# Mutating a minibinder against a Pelosinus ERF protein

The target was the pathogenesis-related transcriptional factor and ERF protein from Pelosinus, possibly a single domain of it.

Target sequence: MRNEYEVRGNVTVIFLQRKDGSKMEARISTSKLEKVQAIDGKFYPMWHKRKQTFYARCDLKISVARVKCTMLHRVIAEPGKGQHTTHLNDDGLDCVDSNLMNVAPFIKTKDAIKQAIPVKRPTSGTKGVTFHTASKRWAATVFHQGKRYCLGYKAEEADAVKLVLDFRKEKGIK

Starting binder: DQEVVSIIEEYVEYSNEINDPKVRQLARDFRDFMRKNPGKTARDFYEYLKKNDPEFVDELDDNI

Folding the sequences together gives this model.
Amino acid sequence: MRNEYEVRGNVTVIFLQRKDGSKMEARISTSKLEKVQAIDGKFYPMWHKRKQTFYARCDLKISVARVKCTMLHRVIAEPGKGQHTTHLNDDGLDCVDSNLMNVAPFIKTKDAIKQAIPVKRPTSGTKGVTFHTASKRWAATVFHQGKRYCLGYKAEEADAVKLVLDFRKEKGIK
Amino acid sequence: DQEVVSIIEEYVEYSNEINDPKVRQLARDFRDFMRKNPGKTARDFYEYLKKNDPEFVDELDDNI
Repeated sequence: MRNEYEVRGNVTVIFLQRKDGSKMEARISTSKLEKVQAIDGKFYPMWHKRKQTFYARCDLKISVARVKCTMLHRVIAEPGKGQHTTHLNDDGLDCVDSNLMNVAPFIKTKDAIKQAIPVKRPTSGTKGVTFHTASKRWAATVFHQGKRYCLGYKAEEADAVKLVLDFRKEKGIK
Repeated sequence: DQEVVSIIEEYVEYSNEINDPKVRQLARDFRDFMRKNPGKTARDFYEYLKKNDPEFVDELDDNI
């Protein structure tokens, strides 16, 4: 991997450069950093219209005439044959292990969760605050003017809510 | 679009192991296309599907 990155404890941030020179952030579990570093390429943000989110995509040159593409979420989750990787919080740049699930062809995230265990995930009343069940931590994320801001992970919901609310107040966001 | 072509190739190659009705039908349609169009590629089949069954192409795109 040729991207800049920053290790932030158990989460590593990978910086994705857009064509206009601005940067976006993807998140991975730090335990997966070595696997991602082994990829011979640079990840860039790709907008997925139907999913209404960005993915981190890398184009691997196989030969002079052939290019293979791969997605960061698939590098991390290593789906089996026919499976695809889905994001539990619908954020395609949140590739932390607890946010990824491999599912059969054409299975939606909602249906896969329903089939596995009919247990309601803890939810926040605050937009941008999402619980990650495997790590038992709250993710704080804000989308503003086409830009995604990764504010961090907190053990307590209230601390993640504070990150979101303080950021919105600072930037003048409702 | 190369992401969807890659999915088609995987589904065709492993259709028996995947054991999904839509994947099996895709594999049959691919083999029929290739038999009727010698020398064409999985990319050509993708373009054929895009014209003739765009909703199914959208479903494949959701599996990226």

Every structure and change in binding below is a prediction, presumably a sensible estimate, and none was measured.

## 1. D61E

Binder Asp61, in helix 4, hydrogen-bonded to target His48 through both backbone and side chain. With glutamate there, predicted binding was essentially unchanged, and the starting design remained the template, the best design so far. The side-chain bond disappeared while binder Asp58 gained a backbone hydrogen bond to target Arg50, possibly an even trade.

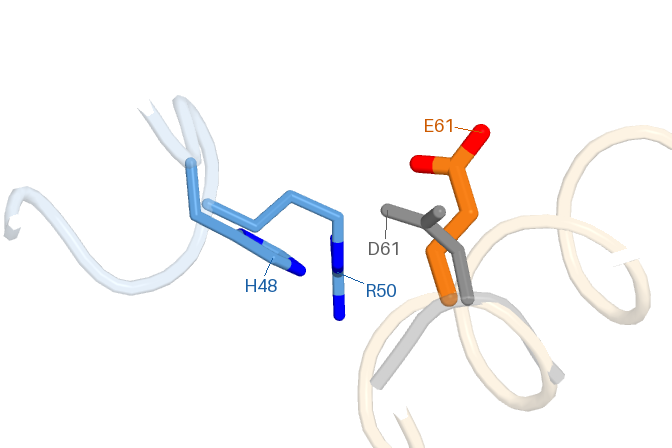
D61E near target His48 and Arg50, with the old side chain gray, the new one orange and target residues blue. In every panel, a dashed line is a polar contact in that particular model; the description keeps to bonds found in a majority of the models.

## 2. E3Q/D20P/D62G

Binder Glu3, in helix 1, formed a salt bridge with target Arg57 and lay against Cys69 and Met71. Loop residue Asp20 grazed target Pro105 and Phe106, while Asp62 in helix 4 paired with target Arg50 and touched Lys51.

Computed binding fell sharply, and the variant was dropped. It had no reliable pose. Removing two salt bridges to a basic surface could explain this, as could backbone disruption by proline or glycine.

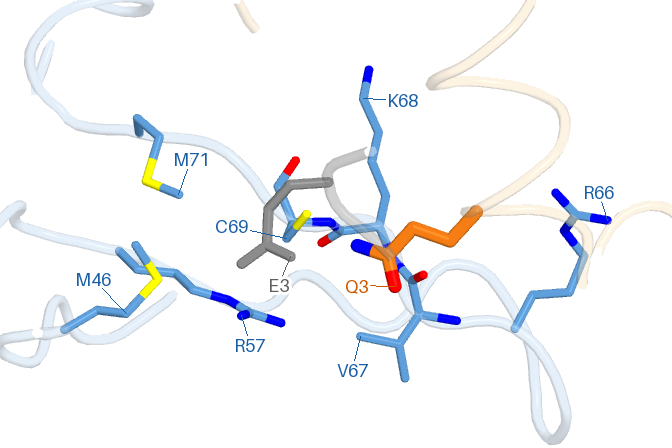
E3Q overlaid on the template's pose, near target Arg57, Cys69 and Met71.

## 3. Q25E/F45Y

Neither Gln25 in binder helix 2 nor Phe45 in helix 3 touched the target consistently. The variant was predicted to bind about equally well and was not kept. Both replacements also stayed off the interface, which probably explains the result, although binder Glu17 now rested against target Lys81.

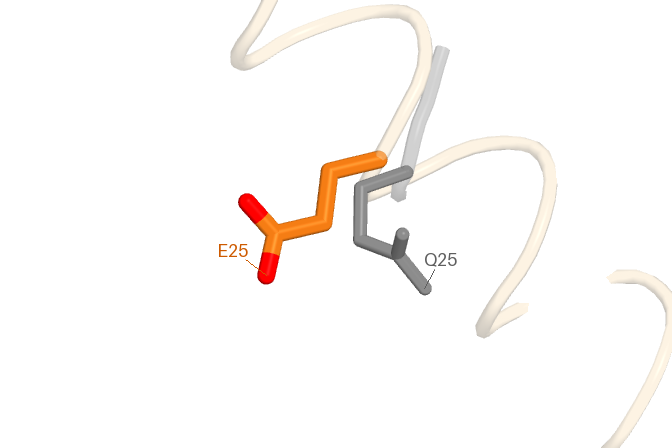
Q25E, with no target residue close enough to draw.

## 4. K22M

Binder Lys22, in helix 2, lay against target Phe106. Methionine, similar in length but uncharged, made predicted binding much weaker, so lysine stayed. The binder could no longer be placed with confidence. Lysine's charge may interact favorably with the aromatic ring or with the binder's own acidic residues.

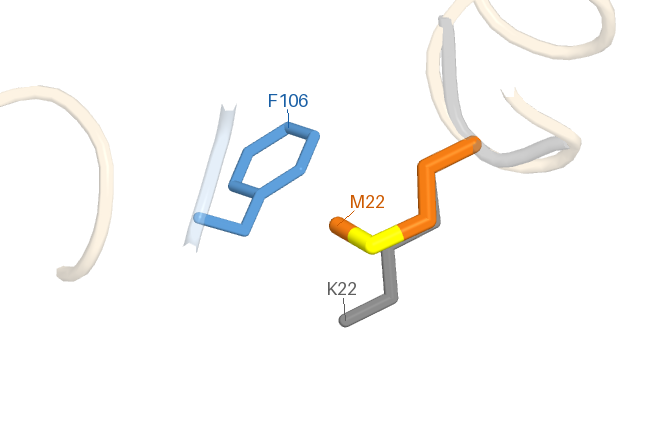
K22M overlaid on the template's pose, beside target Phe106.

## 5. Q2L/E3D/K36R

Near the binder's N-terminus, Gln2 touched target Cys69, and Glu3 met target Arg57, Cys69 and Met71. Lys36 in binder helix 2 had no regular partner.

This variant was predicted to bind better and became the template. Leu2 only brushed target Arg57, Val67 and Cys69. Asp3 kept the salt bridge and the Cys69 contact, and Arg36 stayed clear of the target. These contacts do not explain the gain or single out a mutation.

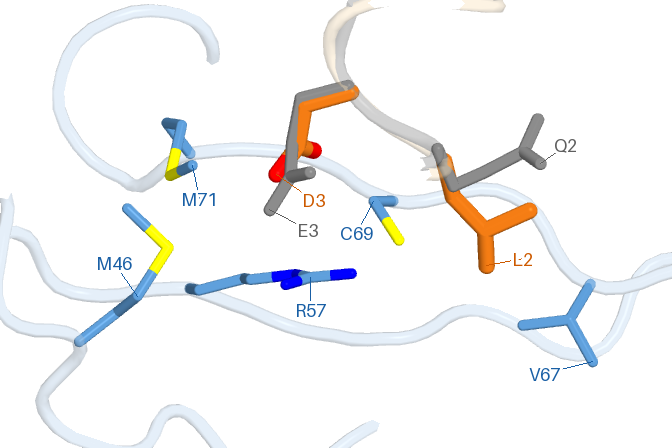
E3D and Q2L near target Arg57, Val67, Cys69 and Met71.

## 6. D1H/E10Y/Y14D

Binder Asp1 formed a salt bridge with target Arg57. Along helix 1, Glu10 hydrogen-bonded to the backbone of target Gly82, and Tyr14 leaned on target Lys81.

Predicted binding was far weaker, and the template stood. No dependable pose emerged. Each mutation replaced a contacting side chain, so the damage may have been cumulative.

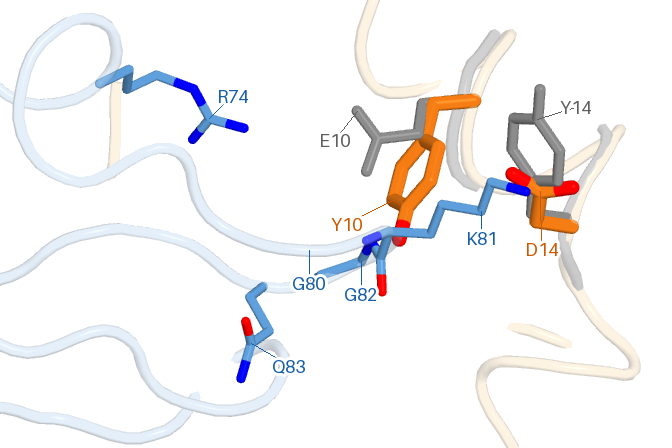
E10Y and Y14D overlaid on the template's pose, near target Arg74, Lys81 and Gly82.

## 7. E59L

Glu59, in binder helix 4, rested against target Phe106. Computed binding held steady with leucine, which was not adopted here. Leu59 touched the same ring, suggesting that glutamate's methylene groups already supplied enough nonpolar surface.

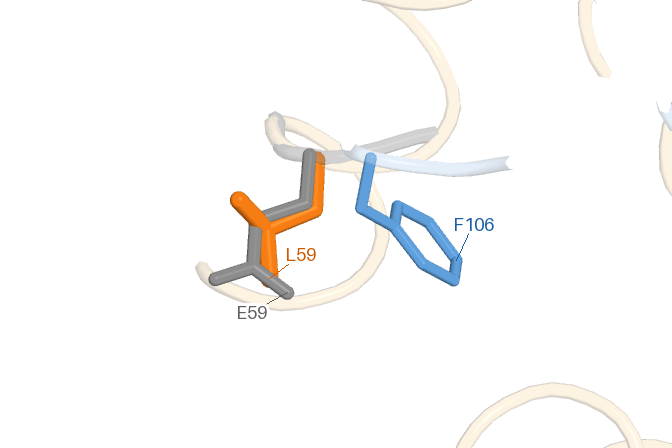
E59L beside target Phe106.

## 8. E10Q/K22M/D61T

Binder Glu10 and Asp61 hydrogen-bonded to target Gly82 and His48, respectively, and Lys22 contacted target Phe106. The variant was predicted to bind much worse and was discarded. Its placement was uncertain. K22M had done similar harm alone and may have sufficed here, so little can be concluded about the other two mutations.

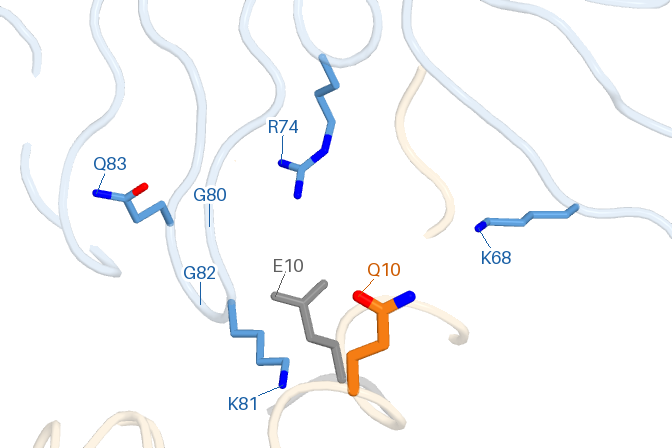
E10Q overlaid on the template's pose, near target Arg74, Lys81 and Gly82.

## 9. K22W

A large aromatic side chain replaced binder Lys22 next to target Phe106. Computed binding dropped steeply, leaving the template as it was. No convincing pose was found. Since methionine had also fared badly, hydrophobic surface apparently could not substitute for lysine's flexible, charged side chain.

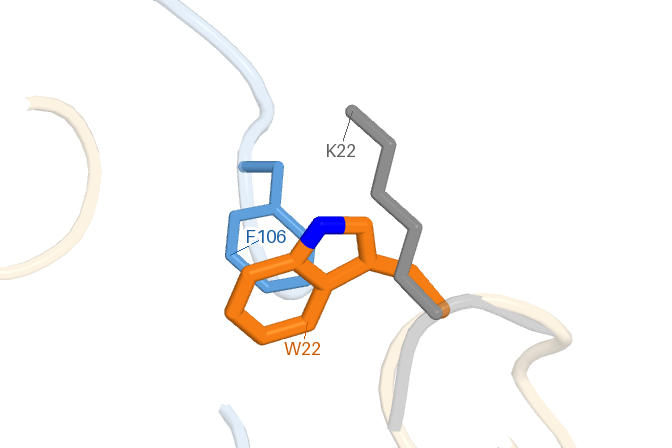
K22W overlaid on the template's pose, beside target Phe106.

## 10. D3V/Y14G/E17Y

In binder helix 1, Asp3 paired with target Arg57 and touched Cys69. Tyr14 lay on target Lys81, which Glu17 only skimmed.

Predicted binding was weaker, so none of the mutations was kept. Val3 nestled against target Arg57, Cys69 and Met71, but Gly14 hardly reached Lys81 and Tyr17 had no stable contact. Among other shifts, binder Glu10 gained a salt bridge to target Arg74, and binder Ile64 left target Met71. Y14G is a plausible cause, because glycine removes packing and tends to destabilize helices.

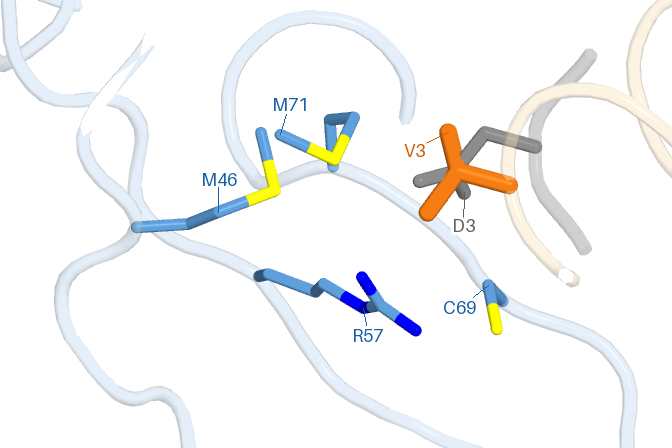
D3V near target Met46, Arg57, Cys69 and Met71.

## 11. D3P

Proline replaced binder Asp3, the partner of target Arg57 and Cys69. Computed binding went up, making this the new template.

Pro3 fitted against target Arg57, Cys69 and Met71. Binder Asp1 exchanged its salt bridge with Arg57 for a backbone hydrogen bond, and binder Ile64 lost contact with Met71. Proline is well tolerated at the start of a helix, and its rigid, nonpolar ring may have been worth more than the lost charge pairs.

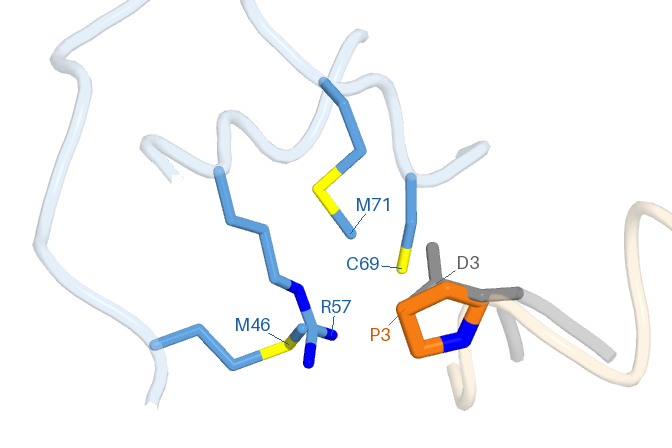
D3P near target Met46, Arg57, Cys69 and Met71.

## 12. D20F/D58M

Binder Asp20, in the loop after helix 1, touched target Phe106, and Asp58 in helix 4 formed a salt bridge with target Arg50. The variant was predicted to bind far worse and was set aside. It lacked a trustworthy pose. Either the lost charge pair or a disturbed loop could be responsible.

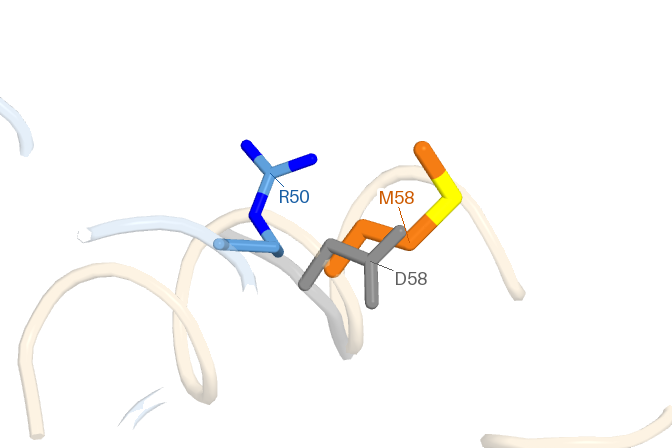
D58M overlaid on the template's pose, beside target Arg50.

## 13. Y14F/F56M

Binder Tyr14 contacted target Lys81, and Phe56 in helix 4 contacted target Phe106. Predicted binding barely moved, and the template was retained. Both replacements kept those contacts, and binder Asp61 added packing against target His48. The tyrosine hydroxyl and the ring at position 56 therefore seemed dispensable.

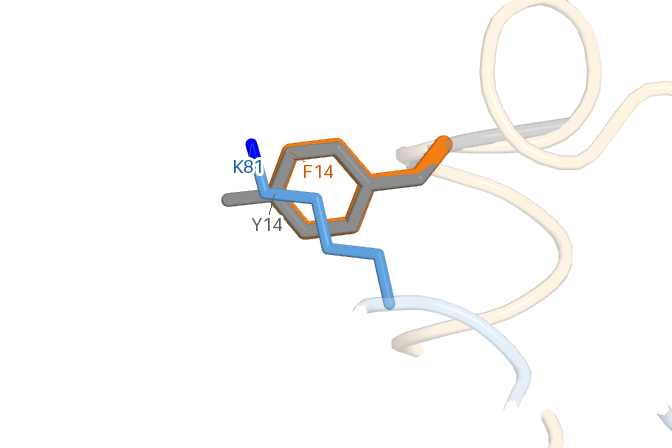
Y14F beside target Lys81.

## 14. P3A/D20K/V23I

Binder Pro3 sat against target Arg57, Cys69 and Met71. Binder Asp20 touched target Phe106, and Val23 in helix 2 touched target Pro105 and Phe106.

Computed binding went down, and the variant was not kept. Ala3 reached only Cys69, Lys20 merely grazed Pro105, and Ile23 preserved valine's contacts. Binder Asp1 and Glu10 gained salt bridges, but Asp1 and Tyr11 lost hydrogen bonds to target Arg57 and Gly82, respectively. Reduced packing at position 3 or charge reversal at 20 may explain the decline.

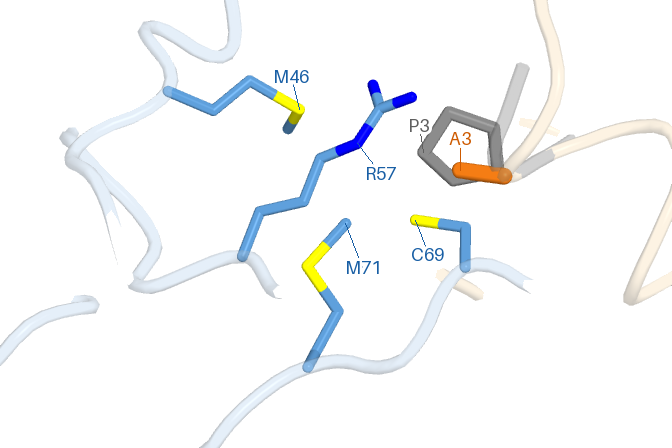
P3A near target Met46, Arg57, Cys69 and Met71.

## 15. S6Q/E59L

Ser6, in binder helix 1, scarcely reached target Lys68 and Cys69, while binder Glu59 lay on target Phe106. Predicted binding was stronger, and both mutations entered the template.

The longer Gln6 pressed against Lys68 and Cys69 and hydrogen-bonded to the Cys69 backbone. Leu59 kept the Phe106 contact. Because E59L alone had been neutral on an earlier template, glutamine was the likelier contributor, though it was never tested separately.

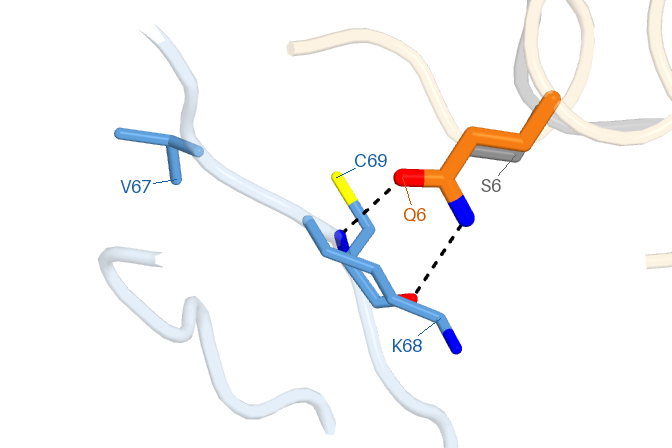
S6Q near target Val67, Lys68 and Cys69.

## 16. N19P/R36K/L59E

Binder Asn19, in the loop after helix 1, and Arg36 had no lasting target contacts, whereas Leu59 touched target Phe106. The variant was predicted to bind much worse and was dropped. Its pose was unresolved. Lys36 and Glu59 had both been tolerated earlier, so suspicion falls on Pro19, which may have distorted the loop.

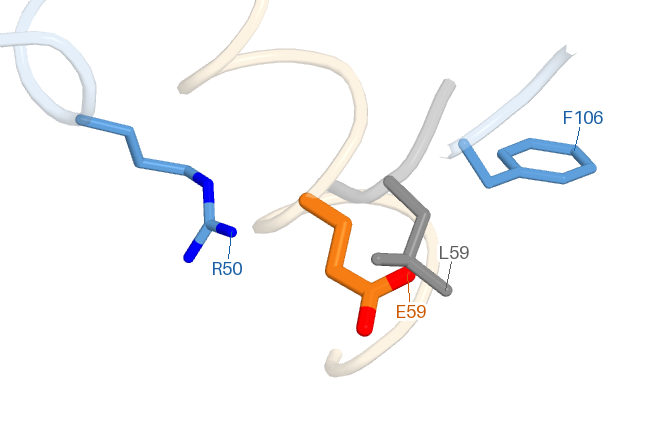
L59E overlaid on the template's pose, near target Arg50 and Phe106.

## 17. P3Y/K22W/N63W

Binder Pro3 contacted target Arg57, Cys69 and Met71, and Lys22 contacted target Phe106. Asn63, in binder helix 4, lay against target His84 and Phe106, hydrogen-bonding to His84, to the Phe106 backbone and, through its own backbone, to target Arg74.

Computed binding fell a long way, and the template stood. The binder shifted position. Tyr3 traded target Arg57 for a hydrogen bond to Arg74, and Trp22 still touched Phe106. Trp63 reached target Ile107 and Lys108 but replaced asparagine's polar network with a backbone bond to His84. Added bulk and lost hydrogen bonds may have contributed, although K22W alone had already been very damaging.

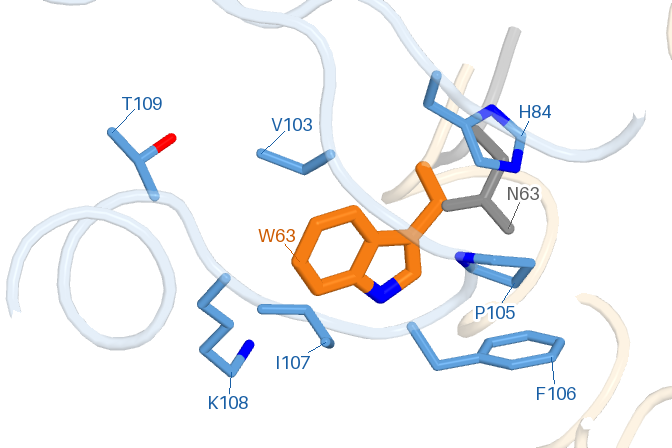
N63W near target His84, Phe106, Ile107 and Lys108.

## What the predictions favor

The best design was variant 15, which carried Q2L/E3P/S6Q/K36R/E59L relative to the start. It was predicted to bind far better than the starting binder, with a confidently modelled interface.

Final binder: DLPVVQIIEEYVEYSNEINDPKVRQLARDFRDFMRRNPGKTARDFYEYLKKNDPEFVDLLDDNI

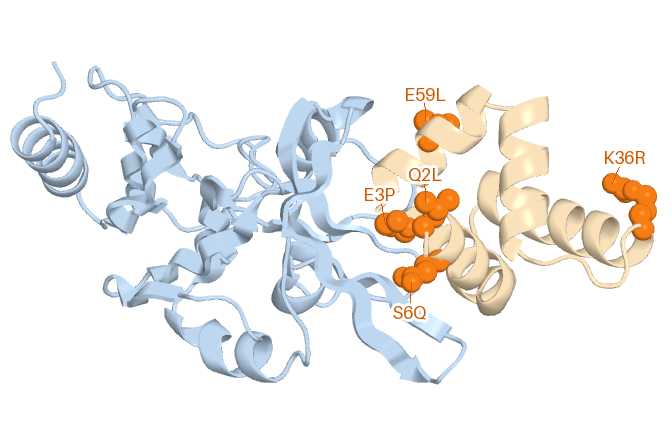
The final complex, with the target pale blue, the binder pale orange and side chains that differ from the start as orange spheres.

The predictions favor a binder that surrounds target Pro105 and Phe106 with largely nonpolar side chains, here Tyr11, Ile18, Val23, Phe56, Leu59 and Leu60, together with lysine at position 22. At the start of helix 1, they favor a compact proline at 3 against target Arg57, Cys69 and Met71, and probably a polar residue at 6 long enough to reach the Cys69 backbone.

They also appear to favor keeping binder Asp58 and Asp62 opposite target Arg50, a ring at 14 against target Lys81, and the hydrogen bonds of binder Glu10 and Asn63, although these positions were only changed in combinations. Binder positions 56, 59 and 61 tolerated some variation.

The clearest thing to avoid is a hydrophobic replacement for binder Lys22. Mutations in the binder loop at 19 and 20, glycine within helices, and added bulk at 63 also accompanied weaker predicted binding, though none was tested alone.